Design review of an antibody Fv against a Digenea UPF0506 domain-containing protein

The starting design is a 227-residue Fv that sits mostly on loops of its target, a UPF0506 domain-containing protein from Digenea (possibly a single domain of it).

Target sequence: MQFTQTTSIFTALLMLLVVSNTERCGQLGEKCSRFYKDQLPCCWPNKCQQVDEYTGKCVTCIKTDEFCVDSSECCSKSCHLYLCT

Starting design: VH: EVQLVESGGGLVQPGGSLRLSCAASGFEYVLYFEHWVRQAPGKGLEWVGALGLRDRTHYNSNLKSRFTISRDTSKNTVYLQMNSLRAEDTAVYYCARREFTKTGLSKLYWGQGTLVTVSS VL: DIQMTQSPSSLSASVGDRVTITCRASESIGSILSWYQQKPGKAPKLLIYNADSLESGVPSRFSGSGSGTDFTLTISSLQPEDFATYYCKQDYRSQRTFGQGTKVEIK

Backbone model:
């Protein structure tokens, strides 16, 4: 059974997927959004600090009085009532 | 029941000042982004400005020198201060608010609008 | 400022028609575009945000598409209550701008 042509195409598609995945995170200071389903995430371990309804920026930790859902994303390590304290 | 109510509209002479209020009630969350949008009679919508997290403000560049947005959190009210008013500022002024909730963004809620007429 | 240009300025259509309205930005805005409906004497109503996300409570006959500079609002089957003026707005830059509007008249 001959697989060389199919194997080469599959390998090329996997390489394209790998390249796409390595380019699929936002660097510090780049735009992001917590509320857009197709938005690329910030590169781990950075967080998306929402700036307005539709845009945010990638930060190392979310500042006091900014929107959060989890304490670990805050610079203070404390998220209370959706605010970094 | 969620409600936004604009007030402070009326007749004012050119060169005058007016402060509009957007009073909010029934909102569950403390984090929001709030816009002012105006519409001159028979014309389209024009974005005036907004106030968001940490009191960050944003303005239409053509209005920035004359208009200021602020809030009084104790009254749950956002203000639009308008100075050096001109005839072209005649419009219905709307406020609109969108909250940051645990599940995402709320609906965008609108007030009923308040009419500002700038005329001699 | 980013200029938003809508097309057409007005249109007439029958109930059940598929209606398409376009919006073009003067520079790329990614997908950070919203669509609004406004009926005479009423406040605007948000329909679509982030180009293709349907606002809660908006009928599924409304849909949005596009990215970069070219965006489309589609009403798959026009209903009598869809008589209104439609606006696009970019939120990509701090200084938001609306398109000039498209009036949809029901034959």
């Amino acid at each position: 059974m001959q697989f060389t042509q199919t194997t080469s195409i599959f390998t090329a598609l996997l390489m394209l997927l790998v390249v796409s995945n390595t380019e699929r995170c936002g660097q510090l200071g780049e735009k992001c959004s917590r509320f857009y389903k197709d938005q690329l995430p910030c590169c781990w371990p950075n967080k998306c600090q929402q700036v307005d309804e539709y845009t945010g920026k990638c930060v190392t930790c979310i500042k006091t009085d900014e929107f959060c859902v989890d304490s670990s994303e805050c610079c203070s390590k404390s998220c209370h009532l959706y605010l970094c304290t | 029941e969620v409600q936004l109510v604009e007030s402070g509209g009326g007749l004012v002479q050119p060169g005058g000042s007016l402060r509009l209020s957007c009073a909010a009630s029934g909102f569950e969350y403390v984090l929001y982004f709030e816009h002012w949008v105006r519409q001159a009679p028979g014309k389209g919508l024009e974005w005036v400005g907004a106030l968001g997290l940490r009191d960050r403000t944003h303005y239409n560049s053509n209005l920035k020198s004359r208009f200021t947005i602020s809030r009084d959190t104790s009254k749950n009210t956002v203000y639009l201060q308008m100075n050096s008013l001109r005839a072209e500022d005649t419009a219905v002024y709307y406020c609109a608010r969108r909250e940051f909730t645990k599940t995402g963004l709320s609906k965008l809620y609108w007030g009923q609008g308040t009419l500002v007429t700038v005329s001699s | 400022d980013i200029q938003m240009t809508q097309s057409p300025s007005s249109l007439s259509a029958s109930v059940g028609d598929r209606v398409t309205i376009t919006c073009r930005a003067s520079e790329s805005i990614g997908s950070i575009l919203s669509w609004y409906q406004q009926k005479p004497g009423k406040a605007p109503k948000l329909l679509i945000y982030n180009a293709d996300s349907l606002e809660s409570g908006v009928p599924s006959r409304f849909s949005g598409s596009g990215s970069g500079t070219d965006f489309t609002l589609t009403i798959s089957s026009l209903q009598p209550e869809d008589f209104a003026t439609y606006y696009c707005k970019q939120d990509y830059r701090s200084q938001r701008t609306f398109g000039q509007g498209t009036k949809v008249e029901i034959k």

Binder residues are marked HC (heavy chain) or LC (light chain), and unmarked residues belong to the target. Numbering is sequential along each chain and follows no antibody scheme. All structures and binding effects here are computed from predicted complexes, not measured.

The target's acidic D52 and E53 lie against HC F33 and HC F100 and form salt bridges with LC R96, while HC H35 hydrogen-bonds to E53. Residues from both chains surround Y54. CDR-H2 reaches E66, CDR-H1 covers F67, Y82 and L83, and the light chain meets Y36 and K37. Each step tests a mutation against the baseline, the best design so far.

1. With HC K102S, in CDR-H3, predicted binding holds. Serine rests against Y82 as lysine does, so this contact seems to need neither a long side chain nor a positive charge. The baseline keeps lysine.

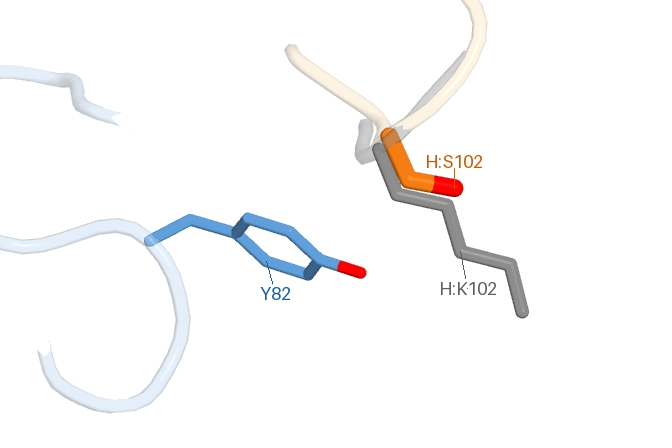
HC K102S beside Y82, with the old side chain in gray, the new one in orange and the target in blue. In every panel, a dashed line is a polar contact in that particular model; the discussion ignores those that don't recur across predictions.

2. Carrying LC S31D, in CDR-L1, the modelled complex appears as stable as the baseline. Aspartate keeps the contact with Y36 and adds a hydrogen bond to it, but the cost of stripping water from a carboxylate may offset that bond. Serine stays.

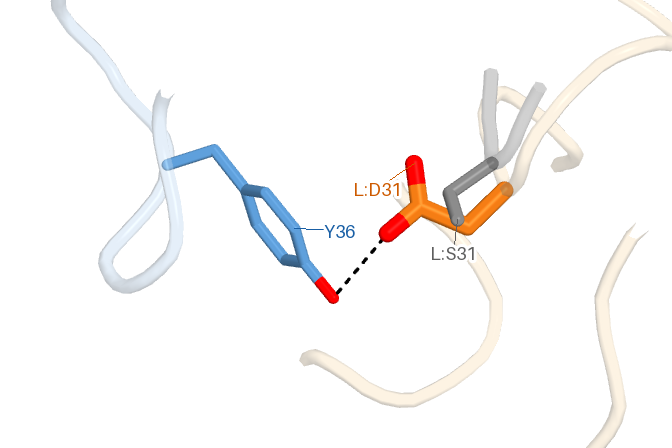
LC S31D and the target's Y36.

3. The HC R98Q variant, in CDR-H3, is predicted to bind worse and is dropped. Arginine lies along E53 and Y54 and hydrogen-bonds to Y54. The shorter, neutral glutamine only grazes them, and it brings no positive charge to this acidic patch.

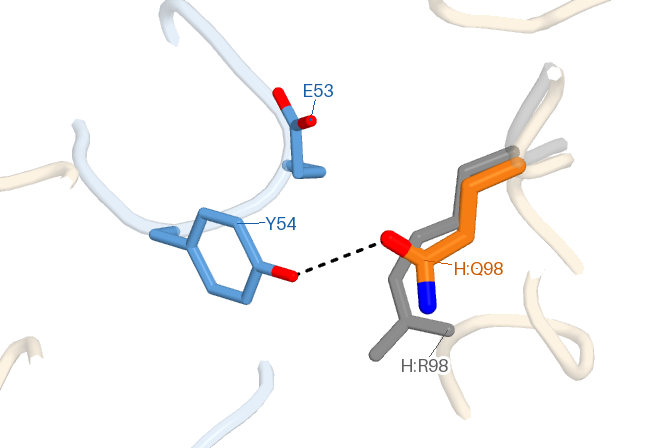
HC R98Q with E53 and Y54.

4. For HC R98Y, computed binding worsens, so arginine stays. Tyrosine keeps the contacts with E53 and Y54, hydrogen bond included. Elsewhere, the LC Y92 backbone gains a hydrogen bond to K31, and HC F100 loses D52. Both replacements remove the positive charge near E53, which suggests that charge matters more than the bond to Y54.

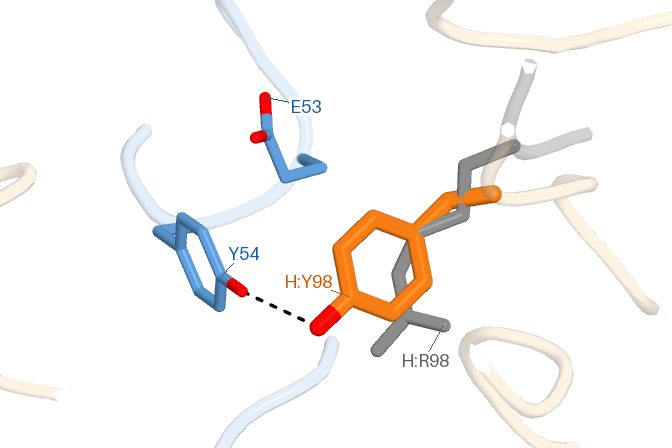
HC R98Y with E53 and Y54.

5. Carrying HC L53Q, in CDR-H2, the complex is predicted to be about as stable as the baseline. Leucine merely brushes Q50, E66 and F67, and glutamine is just as loose against D65 and E66. HC V30 gains contact with L83 and the light chain adds hydrogen bonds to F35 and K31, while HC R54 loses D65. With no net gain, the mutation is set aside.

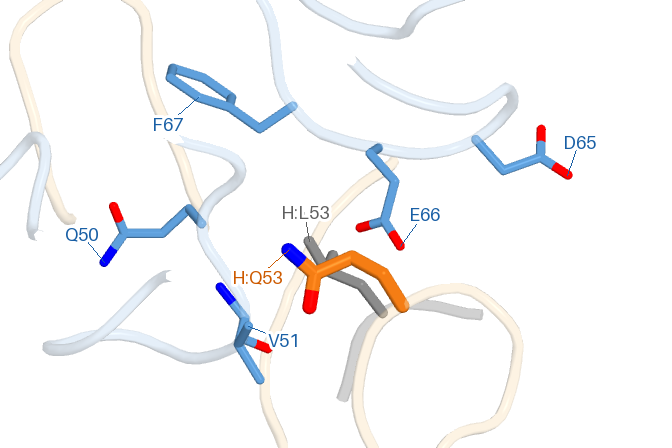
HC L53Q among Q50, V51, D65, E66 and F67.

6. The HC L53T variant is predicted to bind better and becomes the baseline. Threonine replaces leucine's glancing contacts with a hydrogen bond to E66. HC L31 also comes against E66, although HC R56 loses its bond to the V51 backbone. Since glutamine brings no gain, the benefit probably comes from a short side chain that places its donor well, more than from polarity alone.

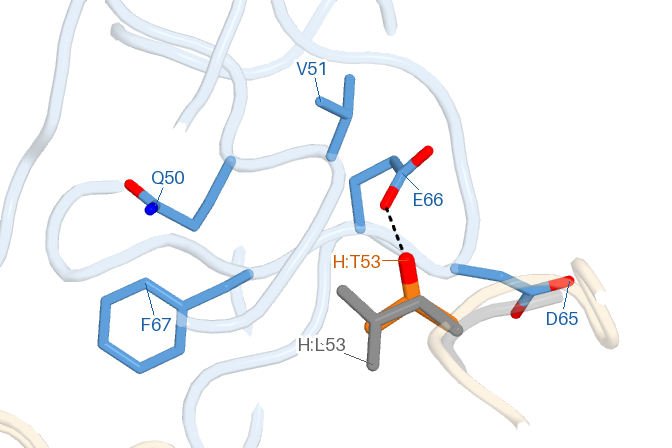
HC L53T among Q50, V51, D65, E66 and F67.

7. With HC L31A, in CDR-H1, predicted binding improves, and the mutation joins the baseline. Leucine touches E66, F67 and L83, whereas alanine touches Y82 and L83. HC R54 gains a backbone-to-backbone hydrogen bond with D65, HC R56 regains the V51 backbone, and HC T101 reaches Y82. HC R98 gives up its bond to Y54, and LC Y92 leaves K31. Removing bulk plausibly lets the heavy-chain loops settle more closely.

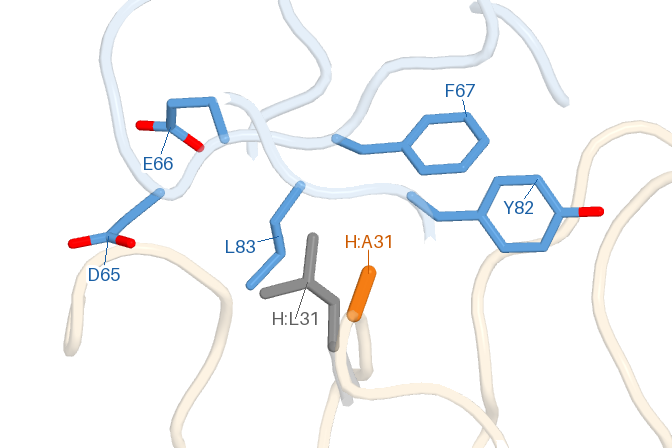
HC L31A with D65, E66, F67, Y82 and L83.

8. Carrying HC L105R, in CDR-H3, the modelled complex appears less stable than the baseline. Leucine nestles among F35, E53 and Y54, but arginine finds no lasting contact despite the nearby acid. HC F100 loses D52, and HC R54 trades its K63 contact and D65 backbone bond for a salt bridge with E66. The aromatic rings seem to favor a nonpolar partner, and leucine stays.

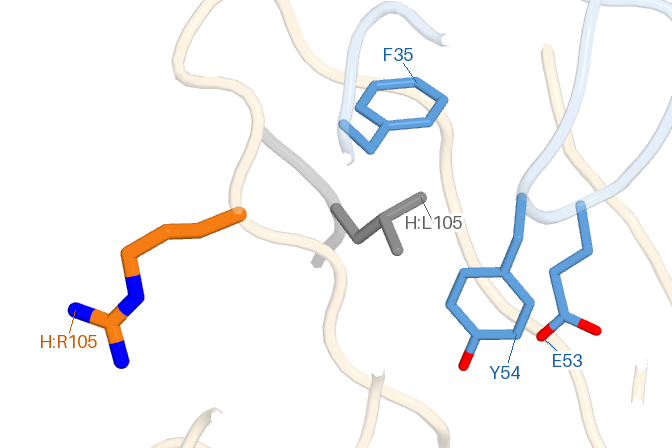
HC L105R with F35, E53 and Y54.

9. The HC K102M variant shows no predicted gain or loss and is not kept. Methionine meets V69 and Y82, as lysine does in this baseline. Together with the serine result, this suggests a tolerant position where charge contributes little.

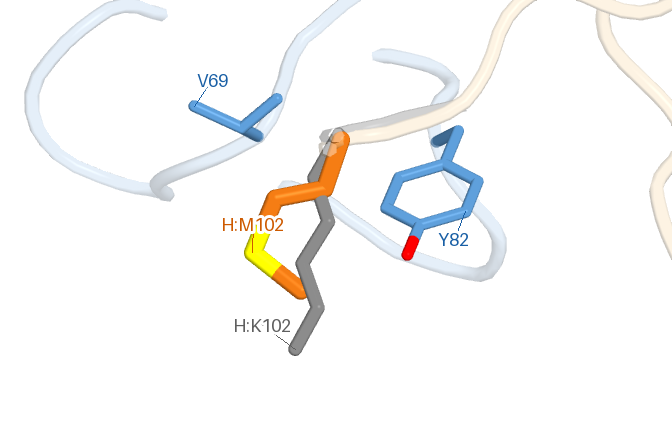
HC K102M beside V69 and Y82.

10. For HC L105H, computed binding worsens, and the baseline stands. Histidine loses F35 and E53 and only skims Y54, while HC F100 again loses D52. Salt bridges from HC R98 to E53 and from HC R54 to E66 do not rescue it. A flat, polar ring apparently substitutes poorly for leucine's branched hydrocarbon.

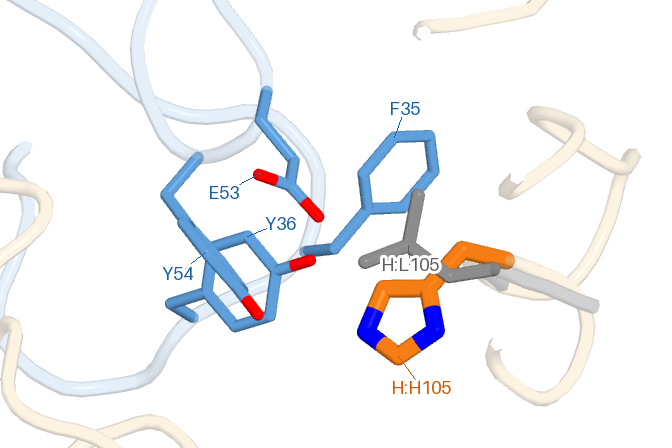
HC L105H with F35, Y36, E53 and Y54.

11. Carrying the framework mutation LC Y49F, the complex is predicted to be as stable as the baseline. Either ring lies against Y54, so the hydroxyl looks dispensable. Tyrosine is retained.

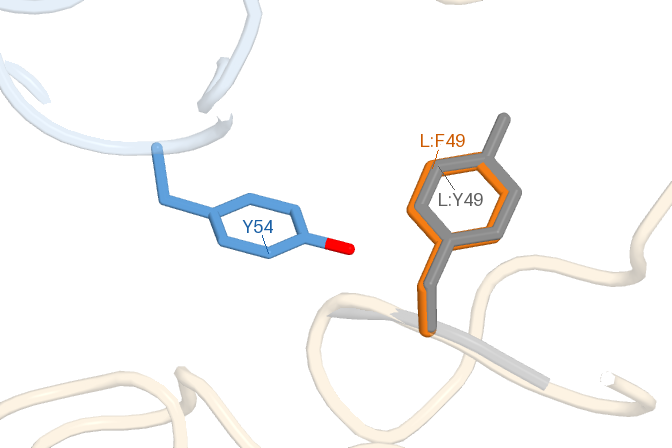
LC Y49F and the target's Y54.

12. The HC Y29S variant, in CDR-H1, is predicted to bind about equally well and is not adopted. Tyrosine spans L81 and Y82, while serine reaches only Y82. The ring's contact with L81 therefore seems to add little.

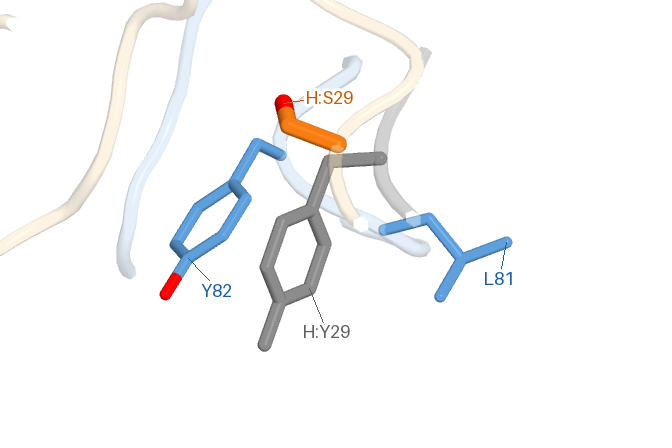
HC Y29S beside L81 and Y82.

13. With HC L105N, predicted binding weakens, so leucine remains. Asparagine is close to leucine in size but holds only F35, losing E53 and Y54. HC H35 and HC R98 lose their packing against E53, though the latter gains a salt bridge to it, and HC F100 loses D52. Every polar replacement tried here loosens the same region, which points to a need for hydrophobic bulk.

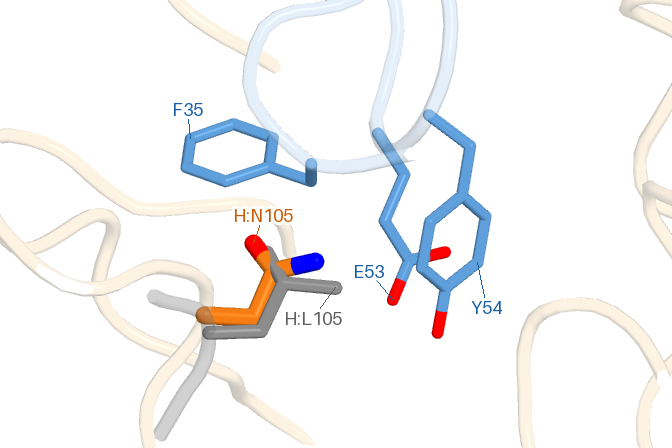
HC L105N with F35, E53 and Y54.

14. Carrying LC I32V, in CDR-L1, the modelled complex appears as stable as the baseline. Valine is a carbon shorter yet still touches Y36 and Y54, so either branched side chain seems adequate. Isoleucine stays.

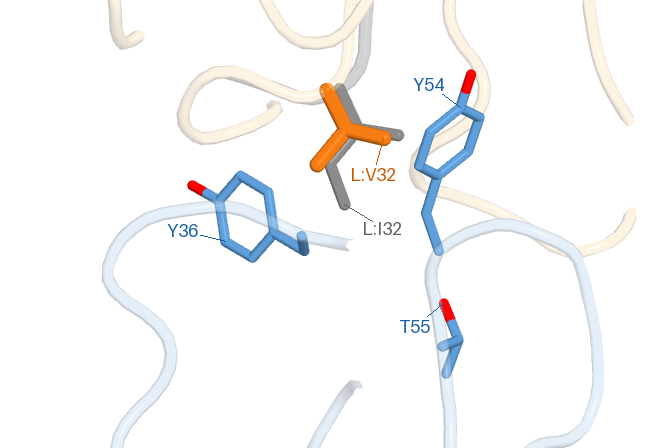
LC I32V with Y36, Y54 and T55.

15. The HC R54N variant, in CDR-H2, brings no predicted gain or loss and is not kept. Arginine runs along K63, D65 and E66 and hydrogen-bonds to the T64 backbone. Asparagine gives up K63 and T64, keeps D65 and the backbone-to-backbone bond with it, and hydrogen-bonds to E66. That new bond may make up for the lost reach.

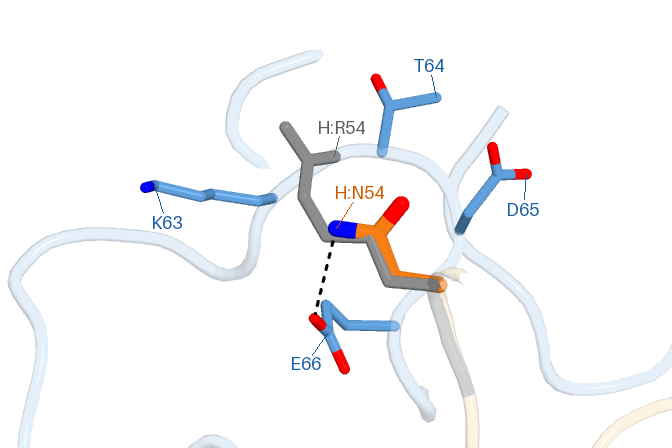
HC R54N along K63, T64, D65 and E66.

16. For HC F100V, in CDR-H3, computed binding worsens sharply, and the mutation is rejected. Phenylalanine spans F35, Q50, D52, E53 and F67, while valine reaches only F35 and F67. HC A31 also loses Y82, and HC R54 exchanges its K63 contact and D65 backbone bond for a salt bridge with E66. The large ring probably fills a central space and steadies the neighboring loops.

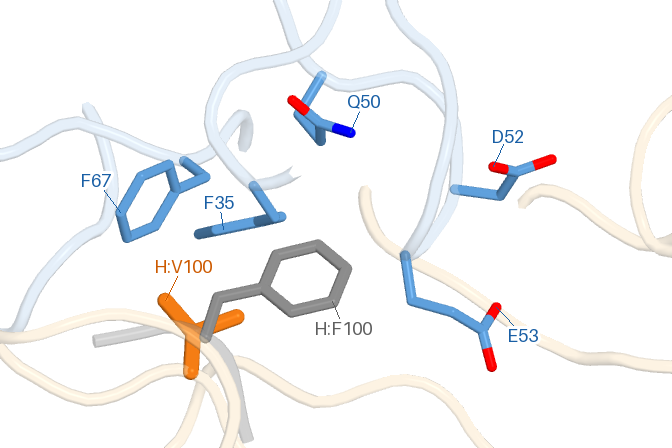
HC F100V among F35, Q50, D52, E53 and F67.

17. Carrying HC G104Y, in CDR-H3, the complex is predicted to be less stable than the baseline, so glycine stays. Both residues only graze F35, and HC T101 loses Y82. The contacts explain little here, though the loop may need glycine's small size or backbone freedom.

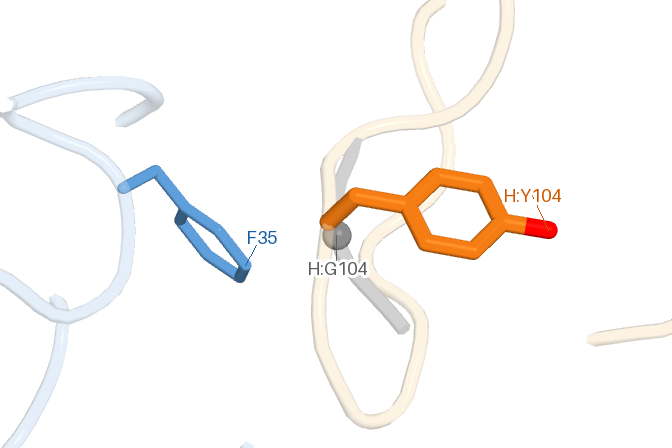
HC G104Y and the target's F35.

The best design carries HC L53T and HC L31A. It is predicted to bind far better than the start, and its interface is modelled with confidence.

Final design: VH: EVQLVESGGGLVQPGGSLRLSCAASGFEYVAYFEHWVRQAPGKGLEWVGALGTRDRTHYNSNLKSRFTISRDTSKNTVYLQMNSLRAEDTAVYYCARREFTKTGLSKLYWGQGTLVTVSS VL: DIQMTQSPSSLSASVGDRVTITCRASESIGSILSWYQQKPGKAPKLLIYNADSLESGVPSRFSGSGSGTDFTLTISSLQPEDFATYYCKQDYRSQRTFGQGTKVEIK

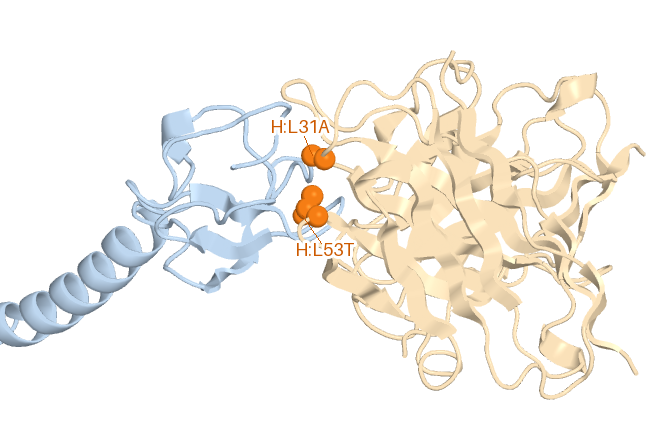
The final complex, with the target in pale blue, the binder in pale orange and the side chains that differ from the start as orange spheres.

Against this target, the predictions favor a large aromatic at HC 100, spanning F35 to F67, and a hydrophobic leucine at HC 105, among F35, E53 and Y54. They also favor arginine at HC 98 beside E53, a short hydrogen-bond donor at HC 53 facing E66, a small side chain at HC 31 near Y82 and L83, and glycine at HC 104. The salt bridges from LC R96 to D52 and E53, HC R56 to E66 and LC D52 to K37 appear in both the starting and final models, but those positions are untested.

HC 29, HC 54, HC 102, LC 31, LC 32 and LC 49 tolerate the mutations tried without a predicted gain. The predictions argue against shrinking HC F100 above all, and also against polar residues at HC 105, neutral ones at HC 98 and bulk at HC 104.